# Mutating a minibinder against an Aeromonas TetR family regulator

The target is a TetR family transcriptional regulator C-terminal domain-containing protein from Aeromonas, and the sequence used here may be just one domain of it. The binding site runs along its N-terminal helix and onto neighbouring helices and loops.

Target sequence: MTEAIHWAGAQASEQLQRCLQADAWQGLGLFVSHWRERLTQSHFCAGCPIVAAAIEAQHEEDGEPIKEAVAQVFGHWQQLIADHLMAQGQADASARACALGIIASIEGAIVLCRAHQSSEPLDAVLACLPRLMGTAE

Starting binder, 72 residues: SNYNEKKYEELIKFFKDFFKENGVDDPRDLKALEKMEKSRDPFYIEYAEEILKMIEDMDFKEILFLFRILFA

The two are predicted to dock like this:
């Protein structure tokens, strides 16, 4: 079960890394835009497999290894985004807090896109991204 | 690509056979299988061959879990 979680996490991490490397200032916007496109192309059926794994842990007799793997994947994504923000001049504590807020906003927006059958929640994240990154104070 | 599309069709067939052979009858899983065919998530089309290879080393419980996190 954790093999599937780490595989799914690695694919998302690789896509995120490619986006961040492609543009220092717009790379997170590119990543959000890829999710927006994926949702529209899948008729809003696509979802985050790491969130899905967290939900499935409630149905497993031994869900603790699943929760640990989920936390490791989210923690890795937080570190990737925090490193990116630190490279732009943010302090470590601020970069880590902003990274966590960005992950929560993207994940929440994916859930809302599925619920509303609309890309509007991800469009809102994209519009708010400078504030989420801490660049618009 | 045509290759990735063919692998995705193989993956759909695998799960259809898997559900039939193992008596998977949870309405959520059955609905997700229908969605998998119709939604055609471009991300999983790209990775269909890799998913097929990973399944080769999995048991029933692992395969069902993988299906649920990717497609449900």
């Amino acid at each position: 079960m954790t093999e599937a979680i780490h595989w799914a996490g690695a694919q998302a991490s690789e896509q995120l890394q490619r986006c961040l490397q492609a543009d220092a200032w717009q790379g997170l916007g590119l990543f959000v835009s890829h999710w927006r496109e994926r949702l529209t192309q899948s008729h809003f059926c696509a979802g985050c497999p790491i969130v899905a794994a967290a939900i499935e842990a409630q149905h497993e007799e031994d869900g603790e290894p699943i929760k640990e793997a989920v936390a490791q994947v989210f923690g890795h994504w937080q570190q990737l985004i925090a490193d990116h923000l630190m490279a732009q001049g943010q302090a470590d504590a601020s970069a880590r807090a902003c990274a966590l807020g960005i992950i929560a906003s993207i994940e929440g927006a994916i859930v809302l896109c599925r619920a509303h059958q609309s890309s509007e929640p991800l469009d809102a994240v994209l519009a708010c991204l400078p504030r989420l990154m801490g660049t618009a104070e | 690509s045509n290759y990735n599309e063919k692998k995705y069709e193989e993956l759909i067939k695998f799960f259809k056979d898997f559900f039939k052979e193992n008596g998977v009858d949870d309405p959520r899983d059955l609905k997700a299988l229908e969605k998998m065919e119709k939604s055609r998530d471009p991300f999983y089309i790209e990775y269909a061959e890799e998913i097929l290879k990973m399944i080769e080393d999995m048991d029933f419980k692992e395969i069902l879990f993988l299906f649920r996190i990717l497609f449900a």

All structures and binding effects described here come from computation, and none is an experimental measurement.

In the starting model, the binder's third helix lies against target Trp7 and Gln11, and the loop before it reaches target Arg38, Ser42 and Cys45. Its fourth helix covers a largely nonpolar patch around target Ala4, Ile5 and Ala53, bordered by the acidic Glu56 and Glu60. Each step mutates the current lead, meaning the best design so far, and is compared with it.

## 1. R28K and I69M

R28K and I69M together are predicted to be neutral, so the starting design remains the current lead. In the binder's second helix, Arg28 forms a salt bridge with target Glu56 that lysine does not keep. In the fourth helix, methionine follows Ile69 in touching target Ala4, Pro49 and Ala53, but exchanges Ala52 for Ile5. The salt bridge seems dispensable here, although the two mutations could be offsetting each other.

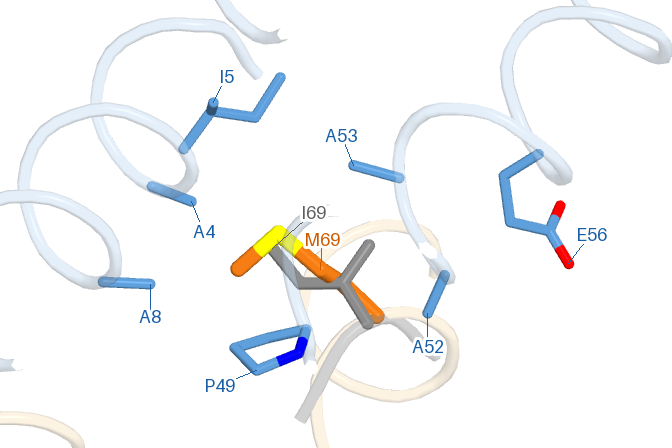
I69M near target Ala4, Ile5, Pro49, Ala52 and Ala53, with the old side chain in gray, the new one in orange and target residues in blue. These views use one predicted model apiece and draw its polar contacts as dashes; a bond that most other predictions lack is treated as absent in the text.

## 2. Y47R

Y47R ranks better and becomes the current lead. Tyr47, in the binder's third helix, rests on target Trp7 and Gln11 and hydrogen-bonds to Gln11. Arginine keeps these interactions, despite bringing a positive charge close to target Arg18. The contacts do not explain the gain, though a guanidinium group on a flexible chain is well suited to lying against an indole ring while donating a hydrogen bond.

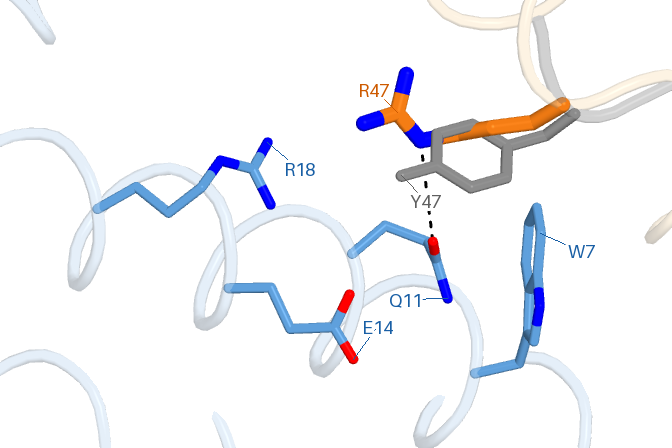
Y47R with target Trp7, Gln11, Glu14 and Arg18.

## 3. F65M

With F65M, predicted affinity decreases, and the mutation is dropped. Phe65 projects from the binder's fourth helix onto target Met1, Ala4, Ile5, Ala53, Glu56 and Ile66. Methionine still reaches Met1, Glu56 and Ile66 but leaves the others, probably because a slender chain covers this patch less fully than a ring. A new hydrogen bond from binder Glu62 to the backbone of target Met1 does not make up the difference.

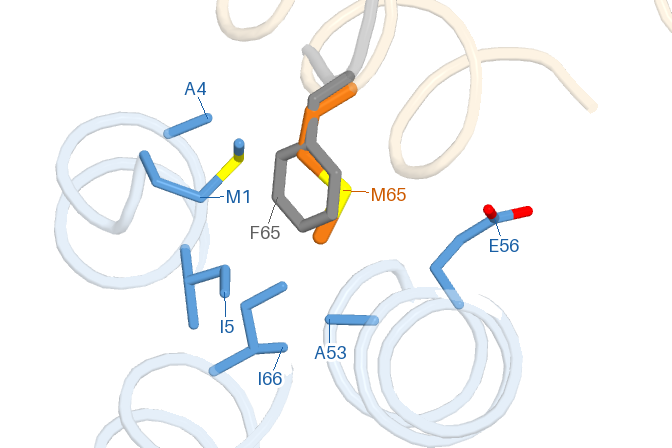
F65M among target Met1, Ala4, Ile5, Ala53, Glu56 and Ile66.

## 4. D41P and F65L

The combination of D41P and F65L ranks worse and is not kept. Asp41, in the loop before the binder's third helix, pairs with target Arg38; proline loses that salt bridge and sits against target Ser42. Leucine at binder position 65 touches target Met1, Glu56 and Glu60, withdrawing from Ala4, Ile5, Ala53 and Ile66. An ion pair and nonpolar packing disappear together, so neither loss can be singled out.

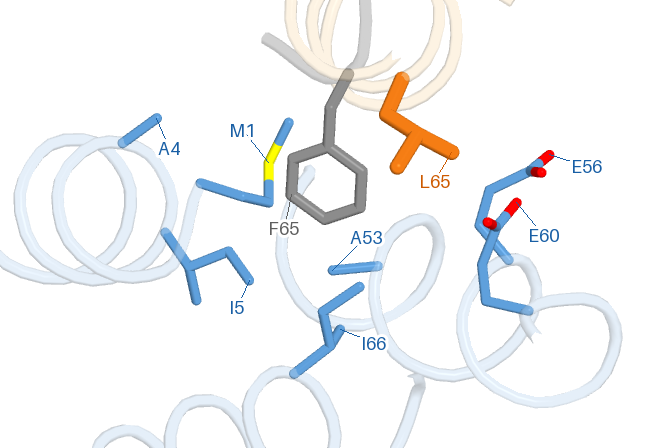
F65L with target Met1, Ala4, Ile5, Ala53, Glu56, Glu60 and Ile66.

## 5. R47F

R47F is predicted to be deleterious, and the binder keeps Arg47. Phenylalanine still lies against target Trp7 and Gln11 and removes the like charge near target Arg18, but it cannot hydrogen-bond to Gln11. This suggests that the position benefits from a polar group as well as packing.

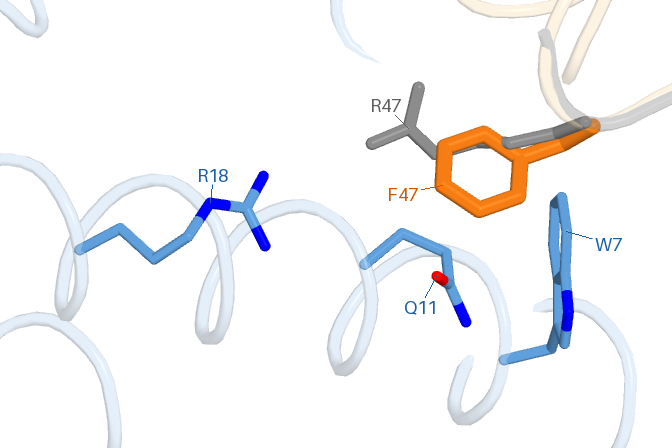
R47F beside target Trp7, Gln11 and Arg18.

## 6. F43M

F43M leaves predicted affinity about the same, and the current lead stands. Phe43, early in the binder's third helix, spans target Gln11 and Arg38, whereas methionine holds only Arg38. Binder Tyr44 and Met54 pick up contacts with target Trp7 and Glu3, respectively, which may compensate. An aromatic ring is apparently not required at binder position 43.

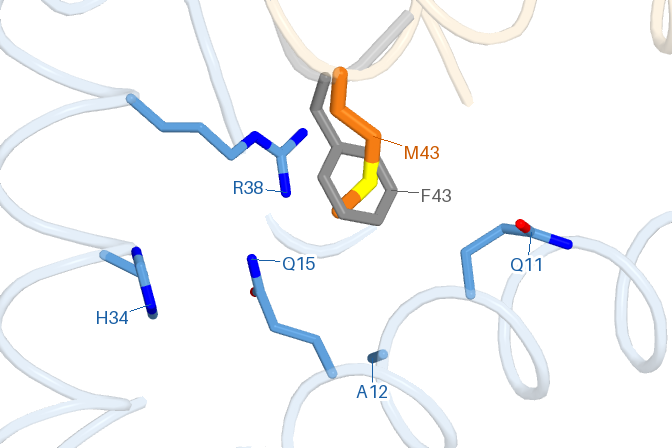
F43M with target Gln11, Ala12, Gln15, His34 and Arg38.

## 7. Y44N and L70A

Y44N with L70A ranks far worse, and both are discarded. In the current lead, Tyr44 of the third helix only grazes target Arg38 and Pro49, while Leu70 of the fourth packs against target Trp7 and Pro49. Neither smaller replacement makes a stable contact. The lost leucine packing is the more visible damage, but the tyrosine could also support the binder's own fold, and this step cannot separate them.

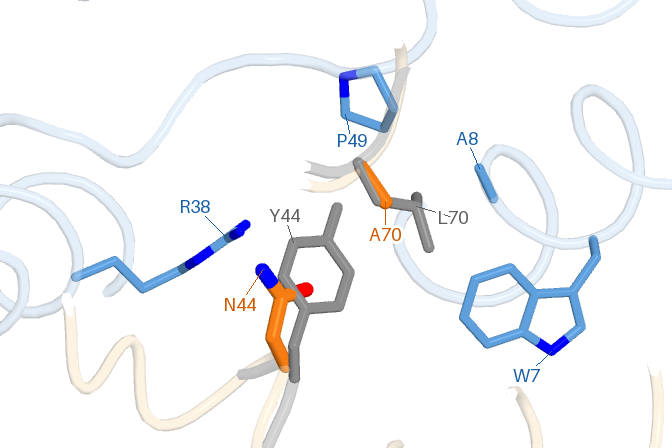
L70A and Y44N near target Trp7, Ala8, Arg38 and Pro49.

## 8. K61T and F65H

Predicted affinity decreases sharply with K61T and F65H, so the pair is set aside. Threonine preserves the contact that binder Lys61 makes with target Met1. Histidine also touches Met1 and hydrogen-bonds to its backbone, but gives up the rest of the patch that binder Phe65 covers. Along the same helix, binder Arg68 and Ile69 lose touch with target Glu56 and Pro49, respectively. A polar ring plausibly suits this nonpolar surface poorly, though the threonine may contribute.

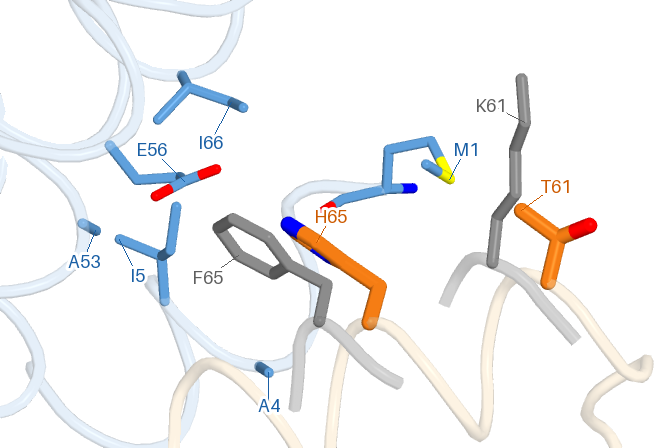
F65H and K61T with target Met1, Ala4, Ile5, Ala53, Glu56 and Ile66.

## 9. E50S

E50S is predicted to be neutral and is not carried forward. Glu50, in the binder's third helix, only brushes target Trp7 and Gln11 in the current lead. Serine makes a hydrogen bond to Trp7, but a polar contact at an exposed edge competes with water, which may be why it brings no clear gain.

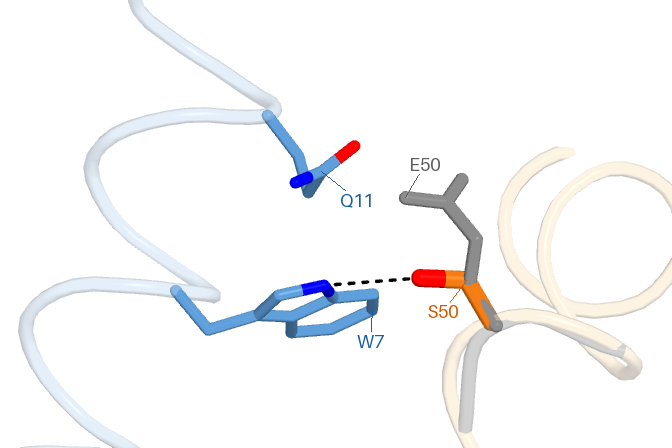
E50S next to target Trp7 and Gln11.

## 10. D17E and F43S

Together, D17E and F43S rank worse, leaving the current lead unchanged. Position 17, in the binder's first helix, has no persistent target contact as either aspartate or glutamate. Serine at binder position 43 retains target Arg38 but loses Gln11, and a new salt bridge between binder Arg47 and target Glu14 does not rescue the design. Methionine also loses Gln11 without penalty, so reduced nonpolar bulk is the likelier explanation, although D17E is not tested alone.

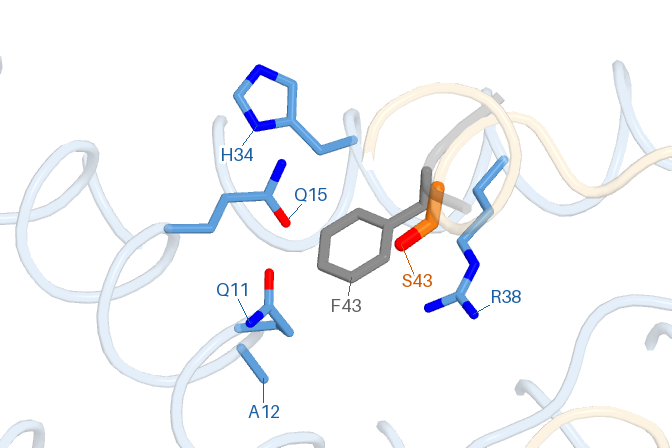
F43S with target Gln11, Ala12, Gln15, His34 and Arg38.

## 11. F43V and M58R

F43V plus M58R is predicted to be strongly deleterious and is rejected. Valine touches target Arg38 and Ser42 in place of Gln11 and Arg38. In the loop after the binder's third helix, Met58 rests on target Glu3; arginine forms a salt bridge there and reaches target Trp7.

The whole binder shifts, however. Its Arg28 now engages target His59 and Glu60, its Ser39 leaves target Ser42 and Cys45, and its Asp41 loses the salt bridge to target Arg38. The new ion pairs apparently do not repay this rearrangement, which either mutation could cause.

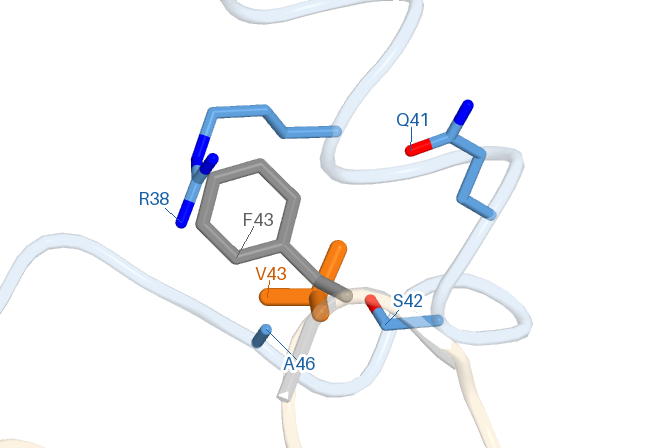
F43V with target Arg38, Gln41, Ser42 and Ala46, showing the old binder superimposed on the new pose.

## 12. I51F and R68L

Combining I51F with R68L decreases predicted affinity, and neither is retained. Phenylalanine, like Ile51 in the binder's third helix, contacts target Trp7, but binder Arg47 loses both its packing on Trp7 and its hydrogen bond to target Gln11. In the fourth helix, Arg68 packs against and forms a salt bridge with target Glu56, while leucine makes no lasting contact. Crowding around the tryptophan and loss of the ion pair are both plausible causes.

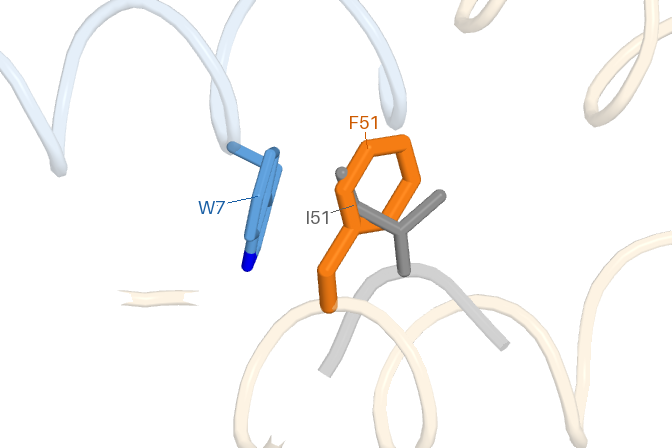
I51F against target Trp7.

## 13. S39Y and K61R

S39Y with K61R is predicted to be beneficial, and both join Y47R in the current lead. Binder Ser39 sits in the loop facing target Ser42 and Cys45; the larger tyrosine keeps these contacts and extends to target His43. At binder position 61, arginine stays against target Met1 and forms a salt bridge with target Glu60, which lysine makes in the starting model but not in the preceding lead. Broader loop packing and charge pairing could each help, and their shares are unknown.

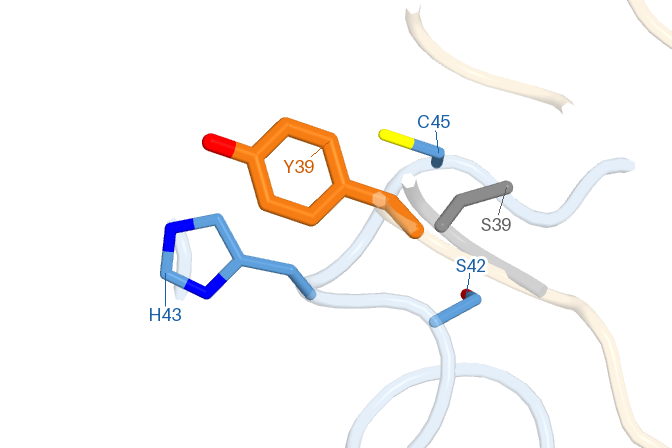
S39Y alongside target Ser42, His43 and Cys45.

## 14. F43W and F65L

F43W and F65L together rank about level with the current lead, which stays in place. Binder Phe43 now contacts target Gln11, Gln15 and Arg38, and tryptophan adds Ala12. Leucine at binder position 65 again gives up target Ala4, Ile5, Ala53 and Ile66, while binder Met54 reaches Ala4 and binder Glu62 hydrogen-bonds to the backbone of target Met1. Leucine is therefore tolerated in this setting, which cautions against blaming it alone for step 4.

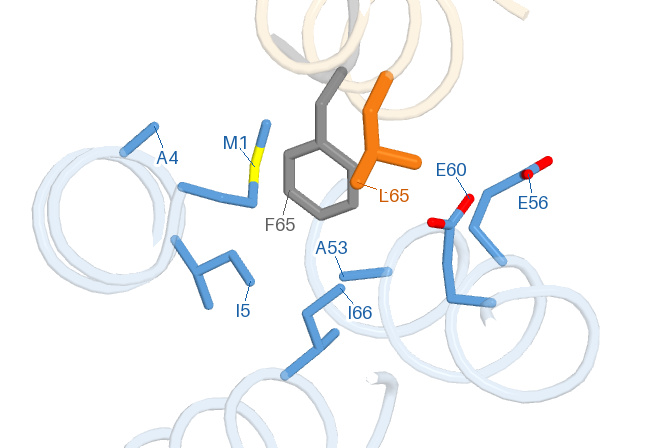
F65L with target Met1, Ala4, Ile5, Ala53, Glu56, Glu60 and Ile66.

## 15. M54W

M54W ranks worse, so Met54 stays in the binder's third helix. Methionine lies against target Glu3 and Trp7, and tryptophan keeps both while adding Ala4. Binder Arg47, however, no longer packs on Trp7. The bulky indole may disturb how neighbouring side chains share that residue, costing more than its extra contact provides.

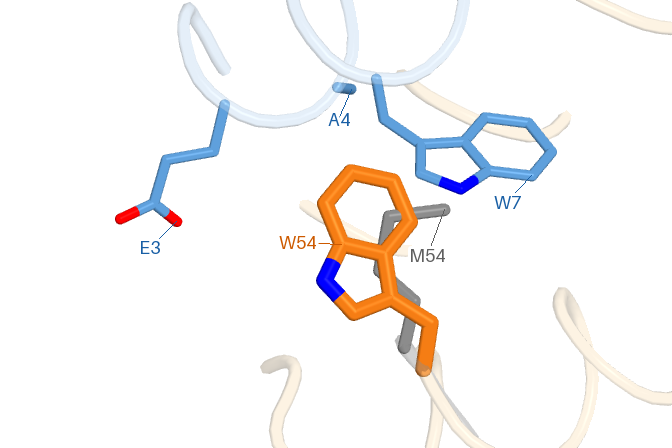
M54W with target Glu3, Ala4 and Trp7.

## 16. D41N and I51T

D41N and I51T produce a large decrease in predicted affinity and are not adopted. Uncharged asparagine cannot reproduce the salt bridge between binder Asp41 and target Arg38, and only skims target Arg38, Ser42 and Ala46. Threonine at binder position 51 still meets target Trp7 but offers less nonpolar surface than isoleucine. Binder Arg47 and Glu50 both come off Trp7, and Arg47 loses its hydrogen bond to target Gln11. Damage in both regions may explain the size of the drop.

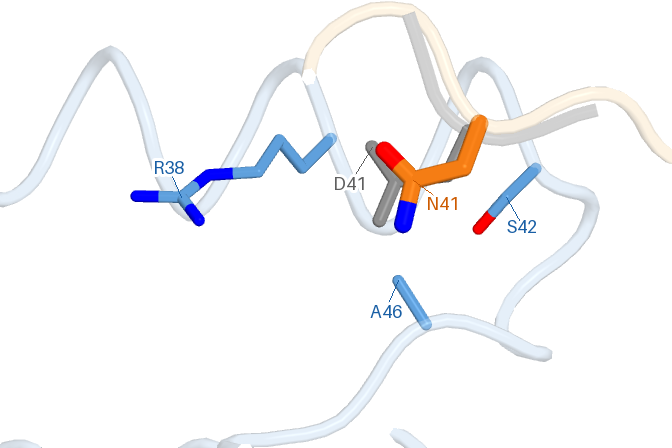
D41N near target Arg38, Ser42 and Ala46.

## 17. F43W

On its own, F43W is predicted to be neutral, and the binder retains Phe43. Tryptophan contacts target Gln11, Gln15 and Arg38 just as phenylalanine does, so the larger ring is accommodated without clear benefit. This also makes it less likely that a gain from tryptophan masks a large penalty from leucine in step 14.

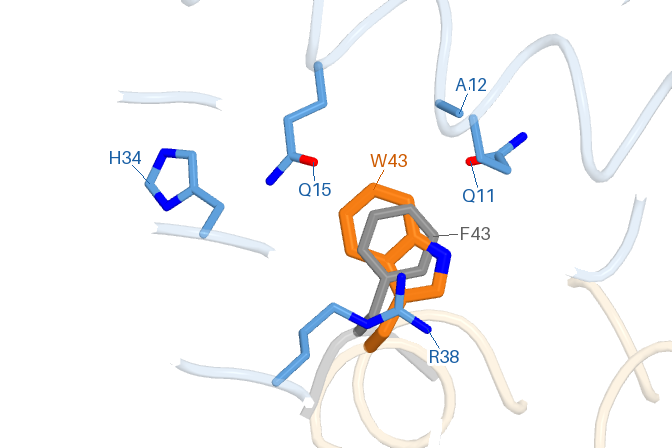
F43W with target Gln11, Ala12, Gln15, His34 and Arg38.

## 18. E50F and L70V

E50F paired with L70V ranks worse and is left behind. In the current lead, binder Glu50 and Leu70 both pack against target Trp7. Phenylalanine maintains its contact, but the shorter valine scarcely reaches the ring, and binder Tyr44 gains a contact there. A cost from shortening Leu70 would agree with step 7, although both steps include a second mutation.

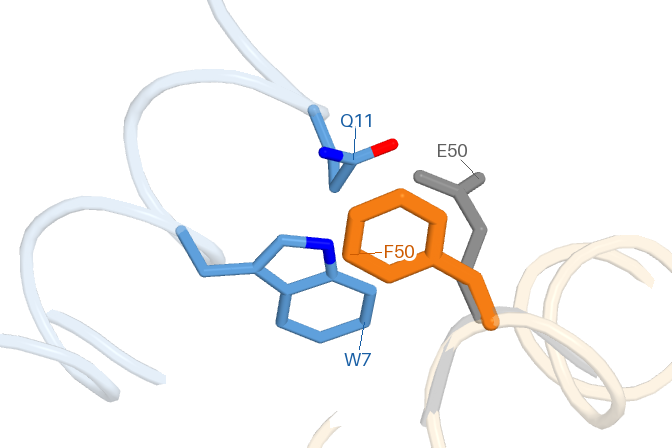
E50F beside target Trp7 and Gln11.

## 19. R47W

Predicted affinity decreases with R47W, and the current lead is retained. Tryptophan covers target Trp7 and Gln11 but does not form the hydrogen bond that binder Arg47 makes to Gln11, and binder Glu50 loses contact with Trp7. As with phenylalanine, aromatic packing and removal of the charge near target Arg18 appear insufficient to replace arginine.

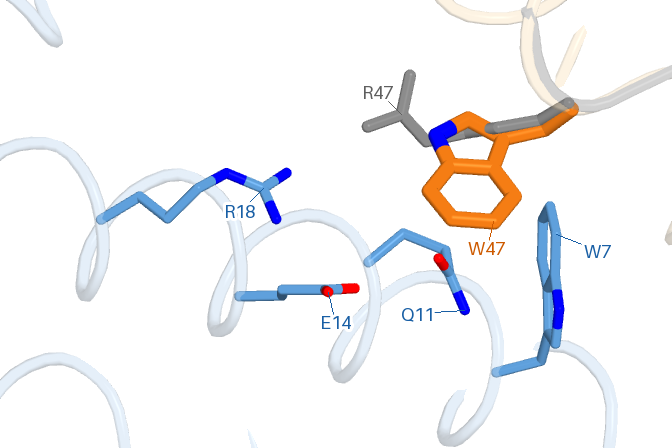
R47W with target Trp7, Gln11, Glu14 and Arg18.

## The resulting design

The best design overall comes from step 13 and carries S39Y, Y47R and K61R. It ranks far better than the starting binder, and its interface is predicted with confidence.

Final sequence: SNYNEKKYEELIKFFKDFFKENGVDDPRDLKALEKMEKYRDPFYIERAEEILKMIEDMDFREILFLFRILFA

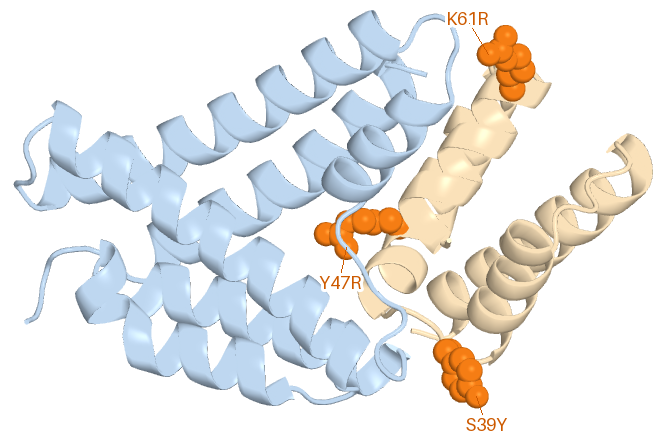
The whole final complex, with the target in pale blue, the binder in pale orange and side chains that differ from the start as orange spheres.

## What this target wants from a binder

The predictions favor a close fit around target Trp7, supplied by binder Arg47, Glu50, Ile51, Met54 and Leu70. Arginine is the best residue tried at position 47, where it also hydrogen-bonds to target Gln11; tyrosine makes that bond too but ranks worse. Medium-sized nonpolar side chains suit positions 51, 54 and 70, while position 50 accepts serine. Tryptophan at 54 is disfavored, as are paired mutations that replace Ile51 or shorten Leu70.

On the patch around target Ala4, Ile5 and Ala53, the models favor nonpolar packing from binder Phe65 and Ile69. At position 65, methionine ranks worse, leucine is tolerated in one combination, and histidine belongs to a far worse design. Binder Arg61 and Arg68 complement target Glu60 and Glu56 along the rim.

Near target Arg38, the favored arrangement is an acidic residue at binder position 41 and a sizeable nonpolar one at 43, where phenylalanine, methionine and tryptophan perform similarly. Binder Tyr39 covers target Ser42, His43 and Cys45, though its predicted benefit is seen only together with Arg61. Across the site, the predictions weigh against adding bulk or new polar contacts at the expense of existing packing, above all around target Trp7.